# Substitutions in an antibody Fv against an archaeal DUF2283 protein

The target is a DUF2283 domain-containing protein from Archaea.

Target sequence: MKKTLKGKGEFVYDYKHDILTFKMQNRNYKKSIEFQNFVIDIDEKNYITGIRILDASKVFKIDKYILKNIIKGQFKAEVKNKIITITLNFVSKKRNKLVNLFDTKQNYVQQIIAPATQNISDSRVECATT

Starting Fv, numbered sequentially along each chain: VH: QVQLQESGPGLVKPSETLSLTCTVSGFSIRILPWHWVRQAPGKGLEWLGVISGNGFTYYNTPFTSRLTISVDTSKNQFSLKLSSVTAADTAVYYCARMKLGAFDHWGQGTLVTVSS VL: EIVLTQSPDFQSVTPKEKVTITCRASQSVGKDLHWYQQKPDQSPKLLIKHATTLQSGIPSRFSGSGSGTDFTLTINSLEAEDAATYYCQQTDDFPYTFGQGTKLEIK

Predicted complex (target, then binder):
Amino acid sequence: MKKTLKGKGEFVYDYKHDILTFKMQNRNYKKSIEFQNFVIDIDEKNYITGIRILDASKVFKIDKYILKNIIKGQFKAEVKNKIITITLNFVSKKRNKLVNLFDTKQNYVQQIIAPATQNISDSRVECATT
Amino acid sequence: QVQLQESGPGLVKPSETLSLTCTVSGFSIRILPWHWVRQAPGKGLEWLGVISGNGFTYYNTPFTSRLTISVDTSKNQFSLKLSSVTAADTAVYYCARMKLGAFDHWGQGTLVTVSS
Amino acid sequence: EIVLTQSPDFQSVTPKEKVTITCRASQSVGKDLHWYQQKPDQSPKLLIKHATTLQSGIPSRFSGSGSGTDFTLTINSLEAEDAATYYCQQTDDFPYTFGQGTKLEIK
């Protein structure tokens, strides 16, 4: 496993189209891996530095106005032995309450088998909002 | 609450194809990887393979020529086909969910007997 | 392929005693080692994940330790209901593999 890439990024929610986007700052986009509601964005150095989630309120089972009011969060991406793991955590401002991503205080975890044609090497990215 | 249920014929003739379906409720199958595991009577657990929501798979080495795992995200199901079966394929077949490596939810298992 | 070897294969134990089951991997698996309990005619049940983390709903008498190649499942003060077969499993690399199992009986 190479060094973990660490950095800052932002969550942006498109309320009208129900799309949640995370993008790490100062990374040059190269290509994407798409499946169902998820688009995983890979930079020129082959790190996973962004994700776009379509129908995000349905995917997370969270009201759209909660997604609109995200104030901070964490994004982690790992490629290990052909498994891509995306881990997300959000904090939304609603009368100073923490917003659970699911029905618990757990992180949201998405795991898929990497497409063989993508030749994705092992890597780790950890990113938080400013 | 997440639940997994295996279904399919319990008796399969030698040389034919064993076919099973795992139905998942309470969780979207496209989020995490899903596994098939079998256990011959009186024996240990044997990992068969994995599929994720994007349809990609890995199979255990002895099964690469005979095993097909597929996913139907619209039905929230994944399935197993094992071709050219023999008596050695008689086992209880389990489906399981993987979260960060741990198989945290299992079906009840279904016995498949290969017999003439 | 990563081979997991459990010890012992079988153990008959007095209630309230401490039980230790070991699992040795043929190469390092880091902390990607999990423990399952299987009672007769039942599906396996996750006990310990990532070598040391107790799964929700599992009694605190169960604990796990180790990393790399040497792992231990410990049952403090054995209960009658703990009679079962125990399996370790690695998920560090494909193909995923299980240990051969340890059958635990109550005297």
């Amino acid at each position: 496993m190479k060094k973990t890439l660490k950095g800052k990024g932002e969550f942006v929610y498109d309320y009208k189209h129900d799309i949640l986007t995370f993008k790490m700052q100062n990374r040059n986009y190269k290509k994407s891996i798409e499946f169902q509601n998820f688009v995983i964005d890979i930079d020129e150095k082959n790190y996973i530095t962004g994700i776009r989630i379509l129908d995000a309120s349905k995917v997370f089972k969270i009201d759209k106005y909660i997604l609109k009011n995200i104030i901070k969060g964490q994004f982690k991406a790992e490629v290990k032995n052909k498994i891509i793991t995306i881990t997300l955590n959000f904090v939304s401002k609603k009368r100073n309450k923490l917003v659970n991503l699911f029905d618990t205080k757990q992180n949201y975890v998405q795991q898929i088998i990497a497409p063989a044609t993508q030749n994705i090497s092992d890597s780790r990215v950890e990113c938080a909002t400013t | 609450q997440v639940q997994l249920q295996e279904s399919g014929p319990g008796l399969v003739k030698p040389s034919e194809t064993l076919s099973l379906t795992c139905t998942v409720s309470g969780f979207s199958i496209r989020i995490l990887p899903w596994h098939w595991v079998r256990q011959a009577p009186g024996k240990g657990l044997e990992w068969l393979g994995v599929i994720s929501g994007n349809g990609f798979t890995y199979y255990n080495t002895p099964f690469t020529s005979r095993l097909t795992i597929s996913v139907d995200t619209s039905k929230n199901q994944f399935s197993l086909k094992l071709s050219s079966v023999t008596a050695a394929d008689t086992a209880v077949y389990y489906c399981a969910r993987m979260k960060l490596g741990a198989f945290d939810h299992w079906g009840q298992g279904t016995l498949v007997t290969v017999s003439s | 392929e990563i081979v997991l070897t459990q010890s012992p294969d079988f153990q008959s134990v007095t209630p309230k005693e401490k039980v230790t089951i070991t699992c040795r991997a043929s190469q390092s698996v880091g902390k990607d080692l999990h423990w399952y309990q299987q009672k007769p005619d039942q599906s396996p049940k996750l006990l310990i994940k990532h070598a040391t983390t107790l799964q929700s709903g599992i009694p605190s008498r169960f604990s796990g330790s180790g990393s790399g190649t040497d792992f231990t499942l410990t049952i403090n003060s054995l209960e009658a209901e703990d009679a079962a077969t125990y399996y370790c499993q690695q998920t560090d690399d494909f193909p995923y593999t299980f240990g051969q199992g340890t059958k635990l009986e109550i005297k």

All structures and effects on binding here are computed estimates, and none has been tested by experiment.

## Candidate 1

Does heavy Leu32Tyr + light Asp32Gln improve binding, or is it a liability? It is predicted to be a serious liability, so the starting design remains our reference, the best design so far.

In that design, heavy Leu32 in CDR-H1 rests against target Val109 and Gln111, while light Asp32 in CDR-L1 forms a salt bridge with target Lys80. The variant cannot be placed reliably on the target. Tyrosine may be too bulky, and glutamine gives up the charge, but we cannot separate their effects.

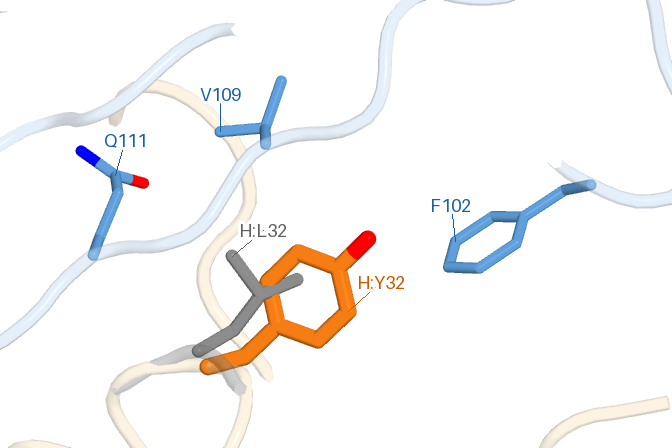
Heavy Leu32Tyr laid onto the reference pose, with the old side chain gray, the new one orange, and target Phe102, Val109 and Gln111 blue. The close-ups each come from a single predicted structure, whose polar contacts are dashed; only those that persist from model to model count as bonds in the text.

## Candidate 2

Suppose we introduce heavy Leu32Phe + light Asp93Glu: what happens to binding? Predicted binding decreases, and the reference stands.

Phenylalanine still meets target Val109 and Gln111. In CDR-L3, however, light Asp93 packs against and hydrogen-bonds to target Asn81, which the longer glutamate only grazes. Packing also disappears between heavy Ile31 and target Gln110, and between heavy Lys99 and target Val109. Perhaps the ring displaces its neighbors, though either substitution could be responsible.

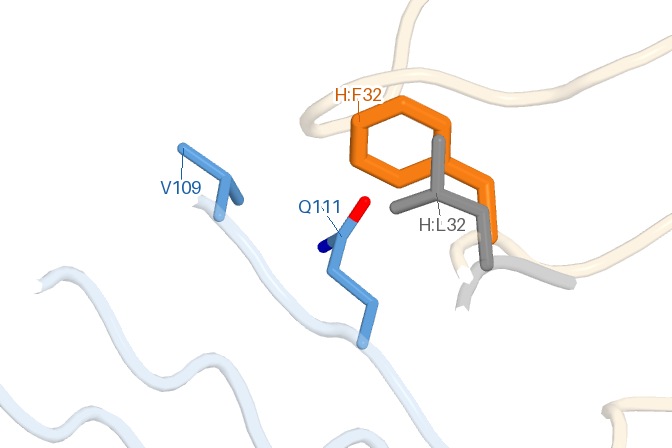
Heavy Leu32Phe beside target Val109 and Gln111.

## Candidate 3

Does heavy Leu32His + heavy Tyr58Asp damage binding? It does; predicted binding suffers badly, and neither substitution is kept.

Histidine puts a polar ring where leucine meets target Val109 and Gln111. In CDR-H2, aspartate removes the aromatic surface that heavy Tyr58 lays against target Lys82 and Ile113. No dependable arrangement of the complex emerges, so lost hydrophobic packing at either site is only a plausible explanation.

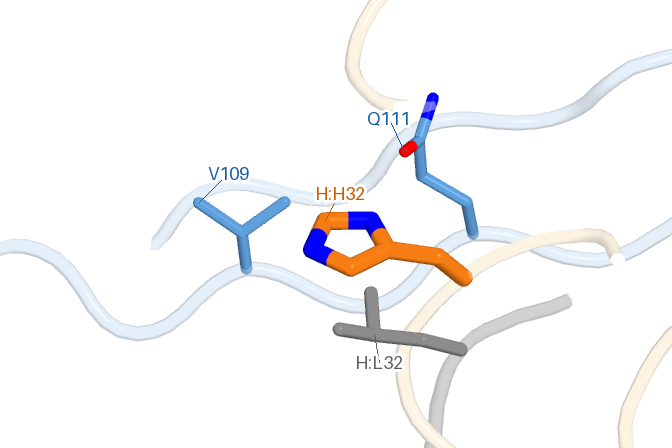
Heavy Leu32His with target Val109 and Gln111.

## Candidate 4

Is heavy Leu100Lys predicted to strengthen or weaken binding? It is predicted to weaken it greatly, so leucine stays.

Heavy Leu100, in CDR-H3, leans on target Val109, and its backbone hydrogen-bonds to target Gln111. With lysine, the binding geometry becomes uncertain. Here the substitution stands alone, and the likely cost is bringing a charge, which prefers water, against a nonpolar valine.

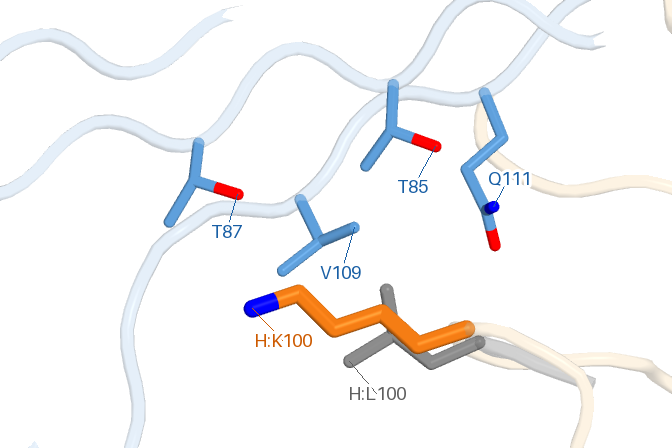
Heavy Leu100Lys among target Thr85, Thr87, Val109 and Gln111.

## Candidate 5

Is heavy Pro33Gln + light Asp93Arg worse at binding than the reference? Yes, it is predicted to be far worse, and we leave it behind.

Heavy Pro33 in CDR-H1 sits against target Gln111, and light Asp93 hydrogen-bonds to target Asn81. The variant's contacts cannot be read with confidence. Replacing proline may loosen the loop, while arginine reverses a charge near target Lys80 and could be repelled.

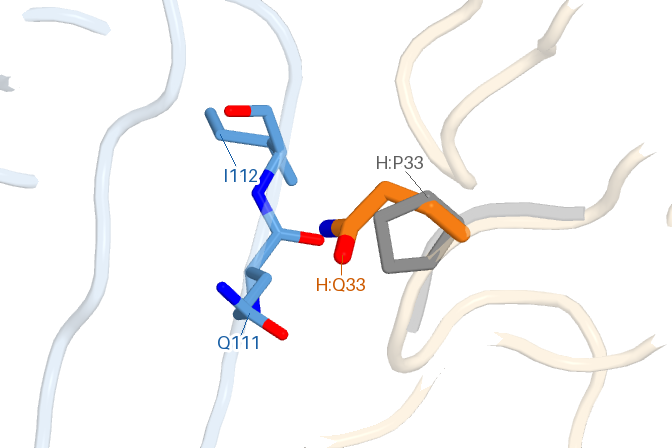
Heavy Pro33Gln laid onto the reference pose, with target Gln111 and Ile112.

## Candidate 6

Is heavy Pro33Leu a help to binding, or a liability? It improves predicted binding, and this variant becomes the reference.

Proline packs only against target Gln111. Leucine keeps that contact and also reaches target Ile83 and Ile112, both in strands. The gain probably comes from covering hydrophobic surface that the compact proline ring cannot reach.

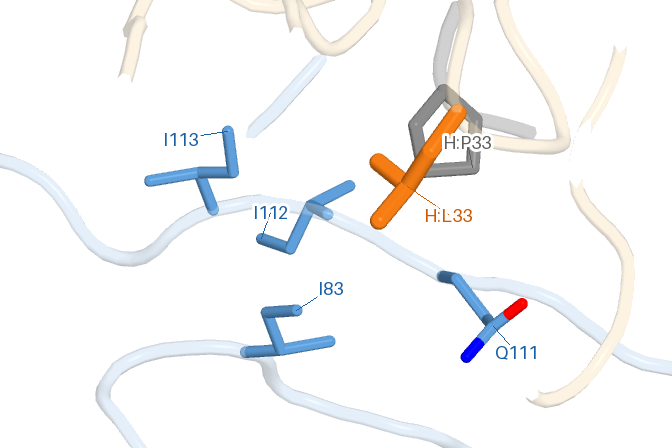
Heavy Pro33Leu with target Ile83, Gln111, Ile112 and Ile113.

## Candidate 7

If we now add light Asp93Ile, what happens to binding? Predicted binding stays about where it is, and the reference keeps aspartate.

The hydrogen bond to target Asn81 is lost, and isoleucine hardly brushes that residue. This suggests the bond is worth little, as often happens when water can satisfy the same polar groups.

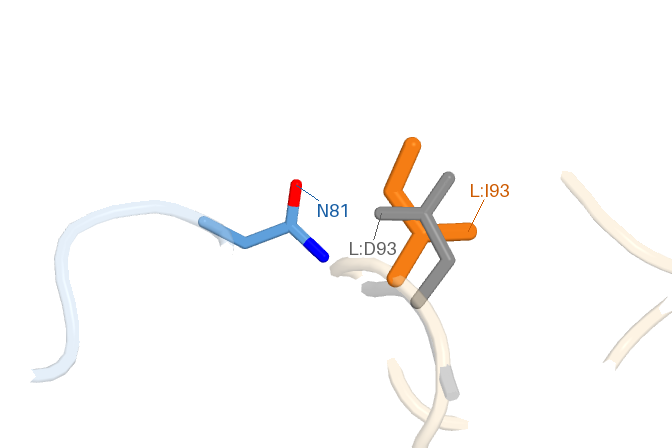
Light Asp93Ile beside target Asn81.

## Candidate 8

Does heavy Phe56Tyr harm binding? It doesn't; modeled binding is essentially stable, and the reference is unchanged.

At this CDR-H2 position, either ring lies against target Ile113 and Pro115. Tyrosine's hydroxyl gains no hydrogen bond to the target, which fits the neutral result.

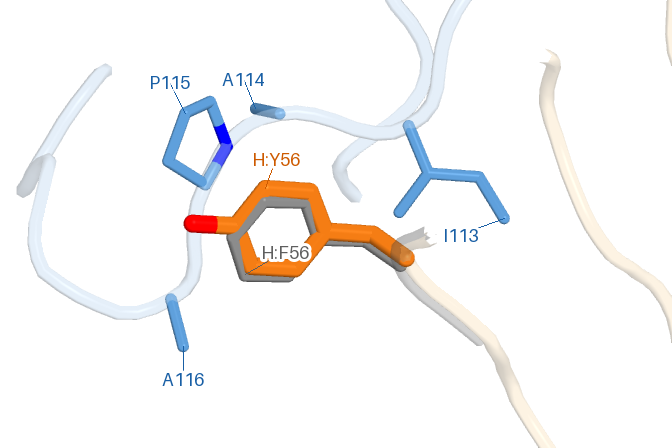
Heavy Phe56Tyr with target Ile113, Ala114, Pro115 and Ala116.

## Candidate 9

Should we expect heavy Met98Val to strengthen or weaken binding? Neither; predicted binding stays about the same, and methionine is retained.

Heavy Met98 in CDR-H3 makes only glancing contact with target Ile83 and Gln111, and the shorter valine just skims Gln111. There seems to be little direct packing to lose.

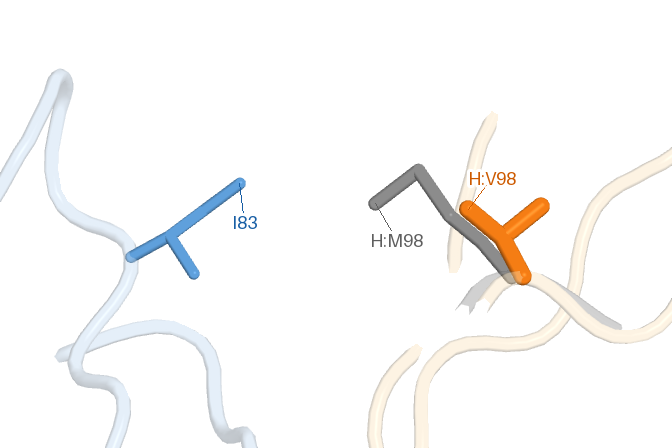
Heavy Met98Val near target Ile83.

## Candidate 10

Does heavy Leu32Lys + light Asp93Thr bind less well than the reference? Yes, far less well by prediction, and both substitutions are dropped.

No trustworthy placement shows what becomes of leucine's packing against target Val109 and Gln111, or aspartate's bond to target Asn81. Since light position 93 tolerates isoleucine, suspicion falls on the charged lysine beside target Val109, although threonine is not tested alone.

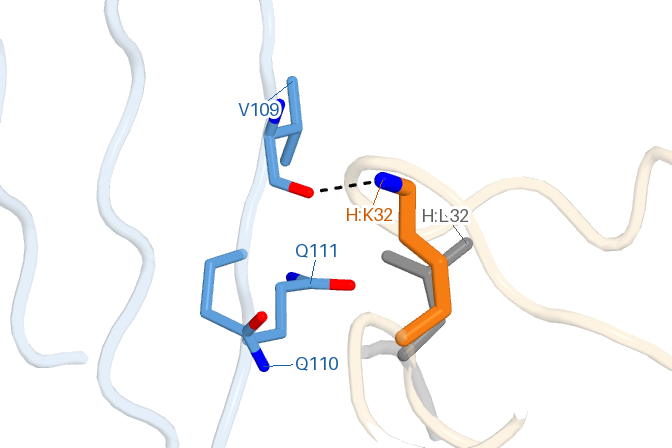
Heavy Leu32Lys with target Val109, Gln110 and Gln111.

## Candidate 11

Does light Asp92Tyr improve binding, or is it a liability? Neither; it is predicted to be roughly neutral and is not carried forward.

Light Asp92 in CDR-L3 forms a salt bridge with target Lys80. Tyrosine packs against that lysine instead, and the backbone hydrogen bond to target Asn81 survives. Lysine has a long hydrocarbon stem, so contact with a ring may compensate for the lost charge pair.

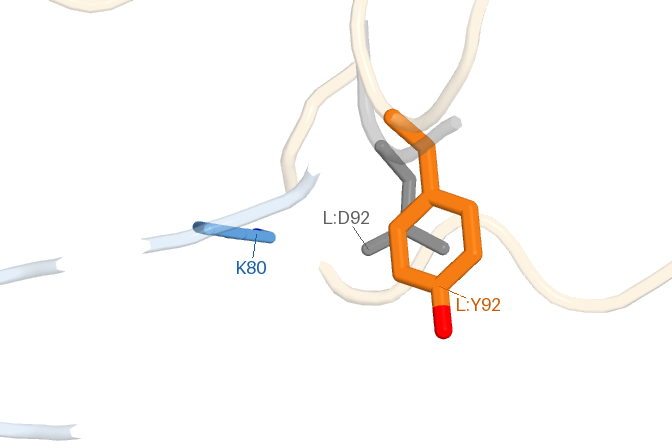
Light Asp92Tyr beside target Lys80.

## Candidate 12

What happens to binding with heavy Leu33Gln + heavy Leu100Asn? Predicted binding falls steeply, and the reference keeps both leucines.

Heavy Leu33 covers target Ile83, Gln111 and Ile112, while heavy Leu100 meets target Val109. With amides in their place, the Fv finds no convincing position. Polar groups presumably suit this largely hydrophobic patch poorly, in line with candidates 4 and 5, but we cannot apportion the loss.

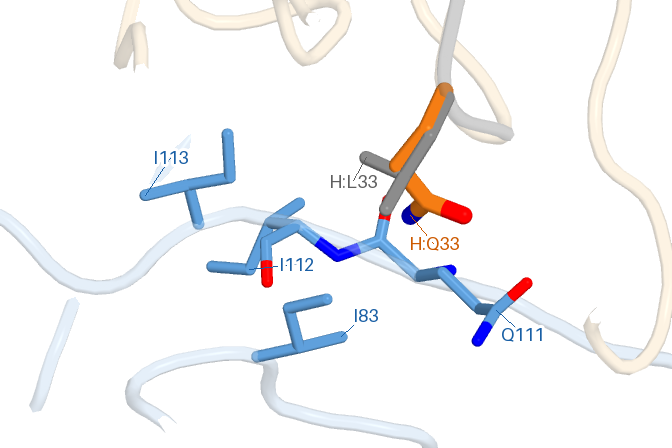
Heavy Leu33Gln laid onto the reference pose, with target Ile83, Gln111, Ile112 and Ile113.

## Candidate 13

Would you expect heavy Met98Leu to damage binding? In the prediction it does, severely, so methionine stays.

Methionine scarcely reaches target Ile83 and Gln111, yet the leucine variant yields no reliable complex. The contacts do not explain this. Since valine is tolerated, one possibility is that leucine, branching farther from the backbone, disturbs the base of CDR-H3.

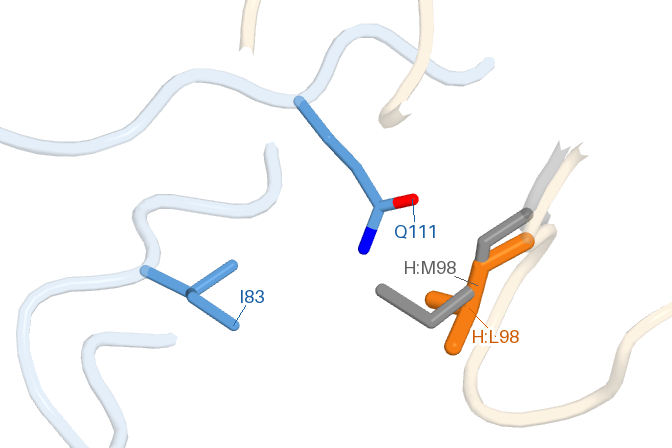
Heavy Met98Leu near target Ile83 and Gln111.

## Candidate 14

Is heavy Leu32Met + light Asp92Glu predicted to strengthen or weaken binding? It is predicted to weaken it, and the reference holds.

Glutamate preserves the salt bridge to target Lys80 and the backbone bond to target Asn81. Methionine still touches target Val109 but loses Gln111. Elsewhere, heavy Lys99 comes away from target Val109, and light Asp93 loses its bond to target Asn81. A poorer fit at heavy position 32 is a reasonable guess, though glutamate may contribute.

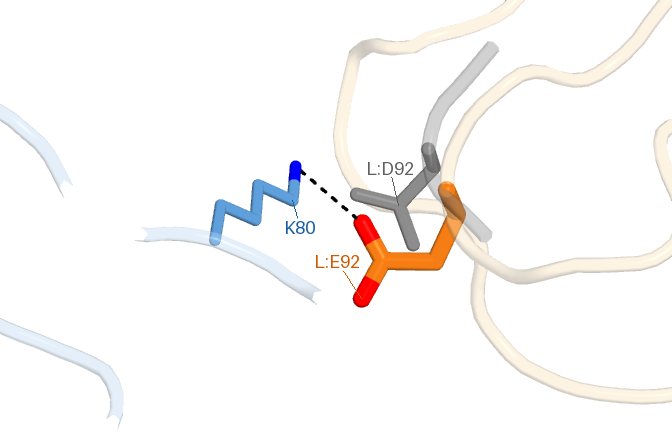
Light Asp92Glu beside target Lys80.

## Candidate 15

Is light Asp92Gln worse at binding than the reference? No, it is predicted to be about equivalent, and aspartate remains.

Glutamine replaces the salt bridge to target Lys80 with a hydrogen bond and keeps the backbone bond to target Asn81, while neighboring light Asp93 loses its own bond to that asparagine. Taken with the tyrosine result, this suggests that light position 92 does not need a charge.

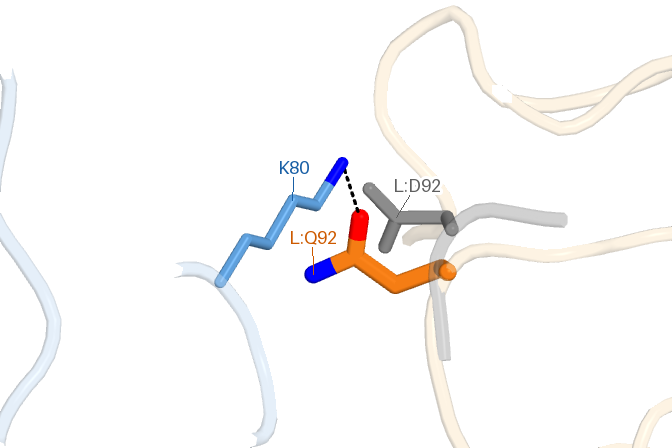
Light Asp92Gln with target Lys80.

## Candidate 16

Does heavy Arg30Thr + heavy Phe56Asn improve binding, or is it a liability? It improves predicted binding, and both substitutions enter the reference.

In CDR-H1, threonine keeps arginine's packing against target Gln36 and its backbone hydrogen bond to target Gln110. Asparagine gives up phenylalanine's contact with target Pro115, still rests on target Ile113, and gains hydrogen bonds to the target backbone at Ile113 and Ala114. A small amide plausibly suits the backbone groups available where this strand ends, but neither substitution is tested alone, so the credit belongs to the pair.

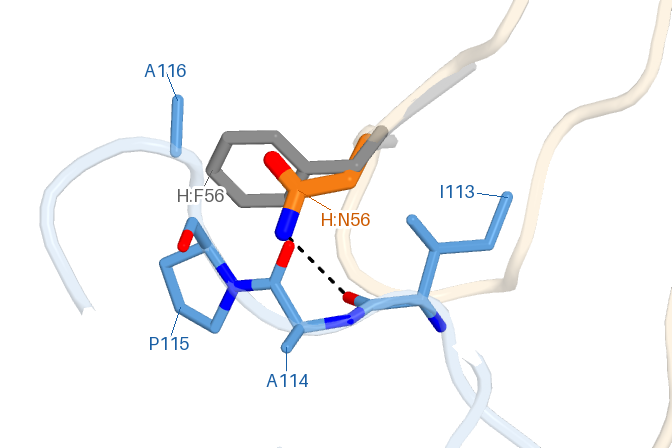
Heavy Phe56Asn with target Ile113, Ala114, Pro115 and Ala116.

## What does this target want from a binder?

The best design overall is candidate 16, carrying heavy Arg30Thr + heavy Pro33Leu + heavy Phe56Asn. It is predicted to bind far better than the starting design, and its interface is modeled with confidence.

Final sequence: VH: QVQLQESGPGLVKPSETLSLTCTVSGFSITILLWHWVRQAPGKGLEWLGVISGNGNTYYNTPFTSRLTISVDTSKNQFSLKLSSVTAADTAVYYCARMKLGAFDHWGQGTLVTVSS VL: EIVLTQSPDFQSVTPKEKVTITCRASQSVGKDLHWYQQKPDQSPKLLIKHATTLQSGIPSRFSGSGSGTDFTLTINSLEAEDAATYYCQQTDDFPYTFGQGTKLEIK

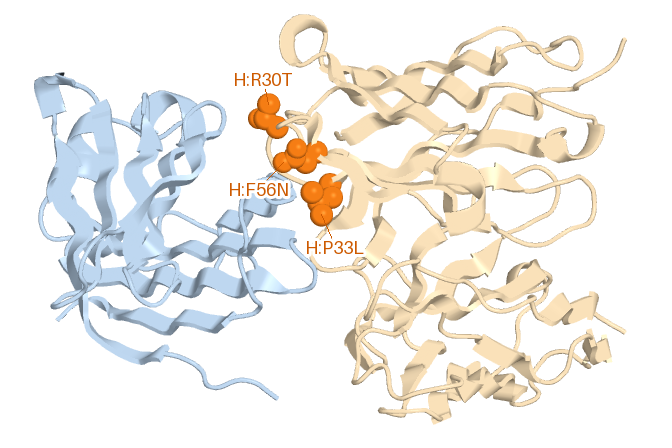
The whole final complex, with the target pale blue, the binder pale orange, and side chains that differ from the start as orange spheres.

The predictions favor aliphatic packing along the target strand that includes Val109 through Ile113, and against nearby target Ile83. Leucines at heavy positions 32, 33 and 100 supply much of it. Single substitutions support leucine at 33 and 100; at 32, every replacement fares worse, but always alongside another substitution.

They also favor hydrogen bonds along that strand. The backbones of heavy Thr30, Ile31 and Leu100 engage target Gln110 or Gln111, while the small polar heavy Ser52, Asn54 and Asn56 bond to the target backbone around Ile113.

In the light chain, the favored design pairs Asp32 and Asp92 with target Lys80 and sets Phe94 against target Asn81 and Ile83. There appears to be latitude here, since light position 92 accepts tyrosine or glutamine and light position 93 accepts isoleucine.

The predictions argue against charged or polar replacements for the heavy-chain interface leucines, rings or methionine at heavy position 32, and leucine at heavy position 98, where even a conservative substitution at a marginal contact carries a large predicted cost.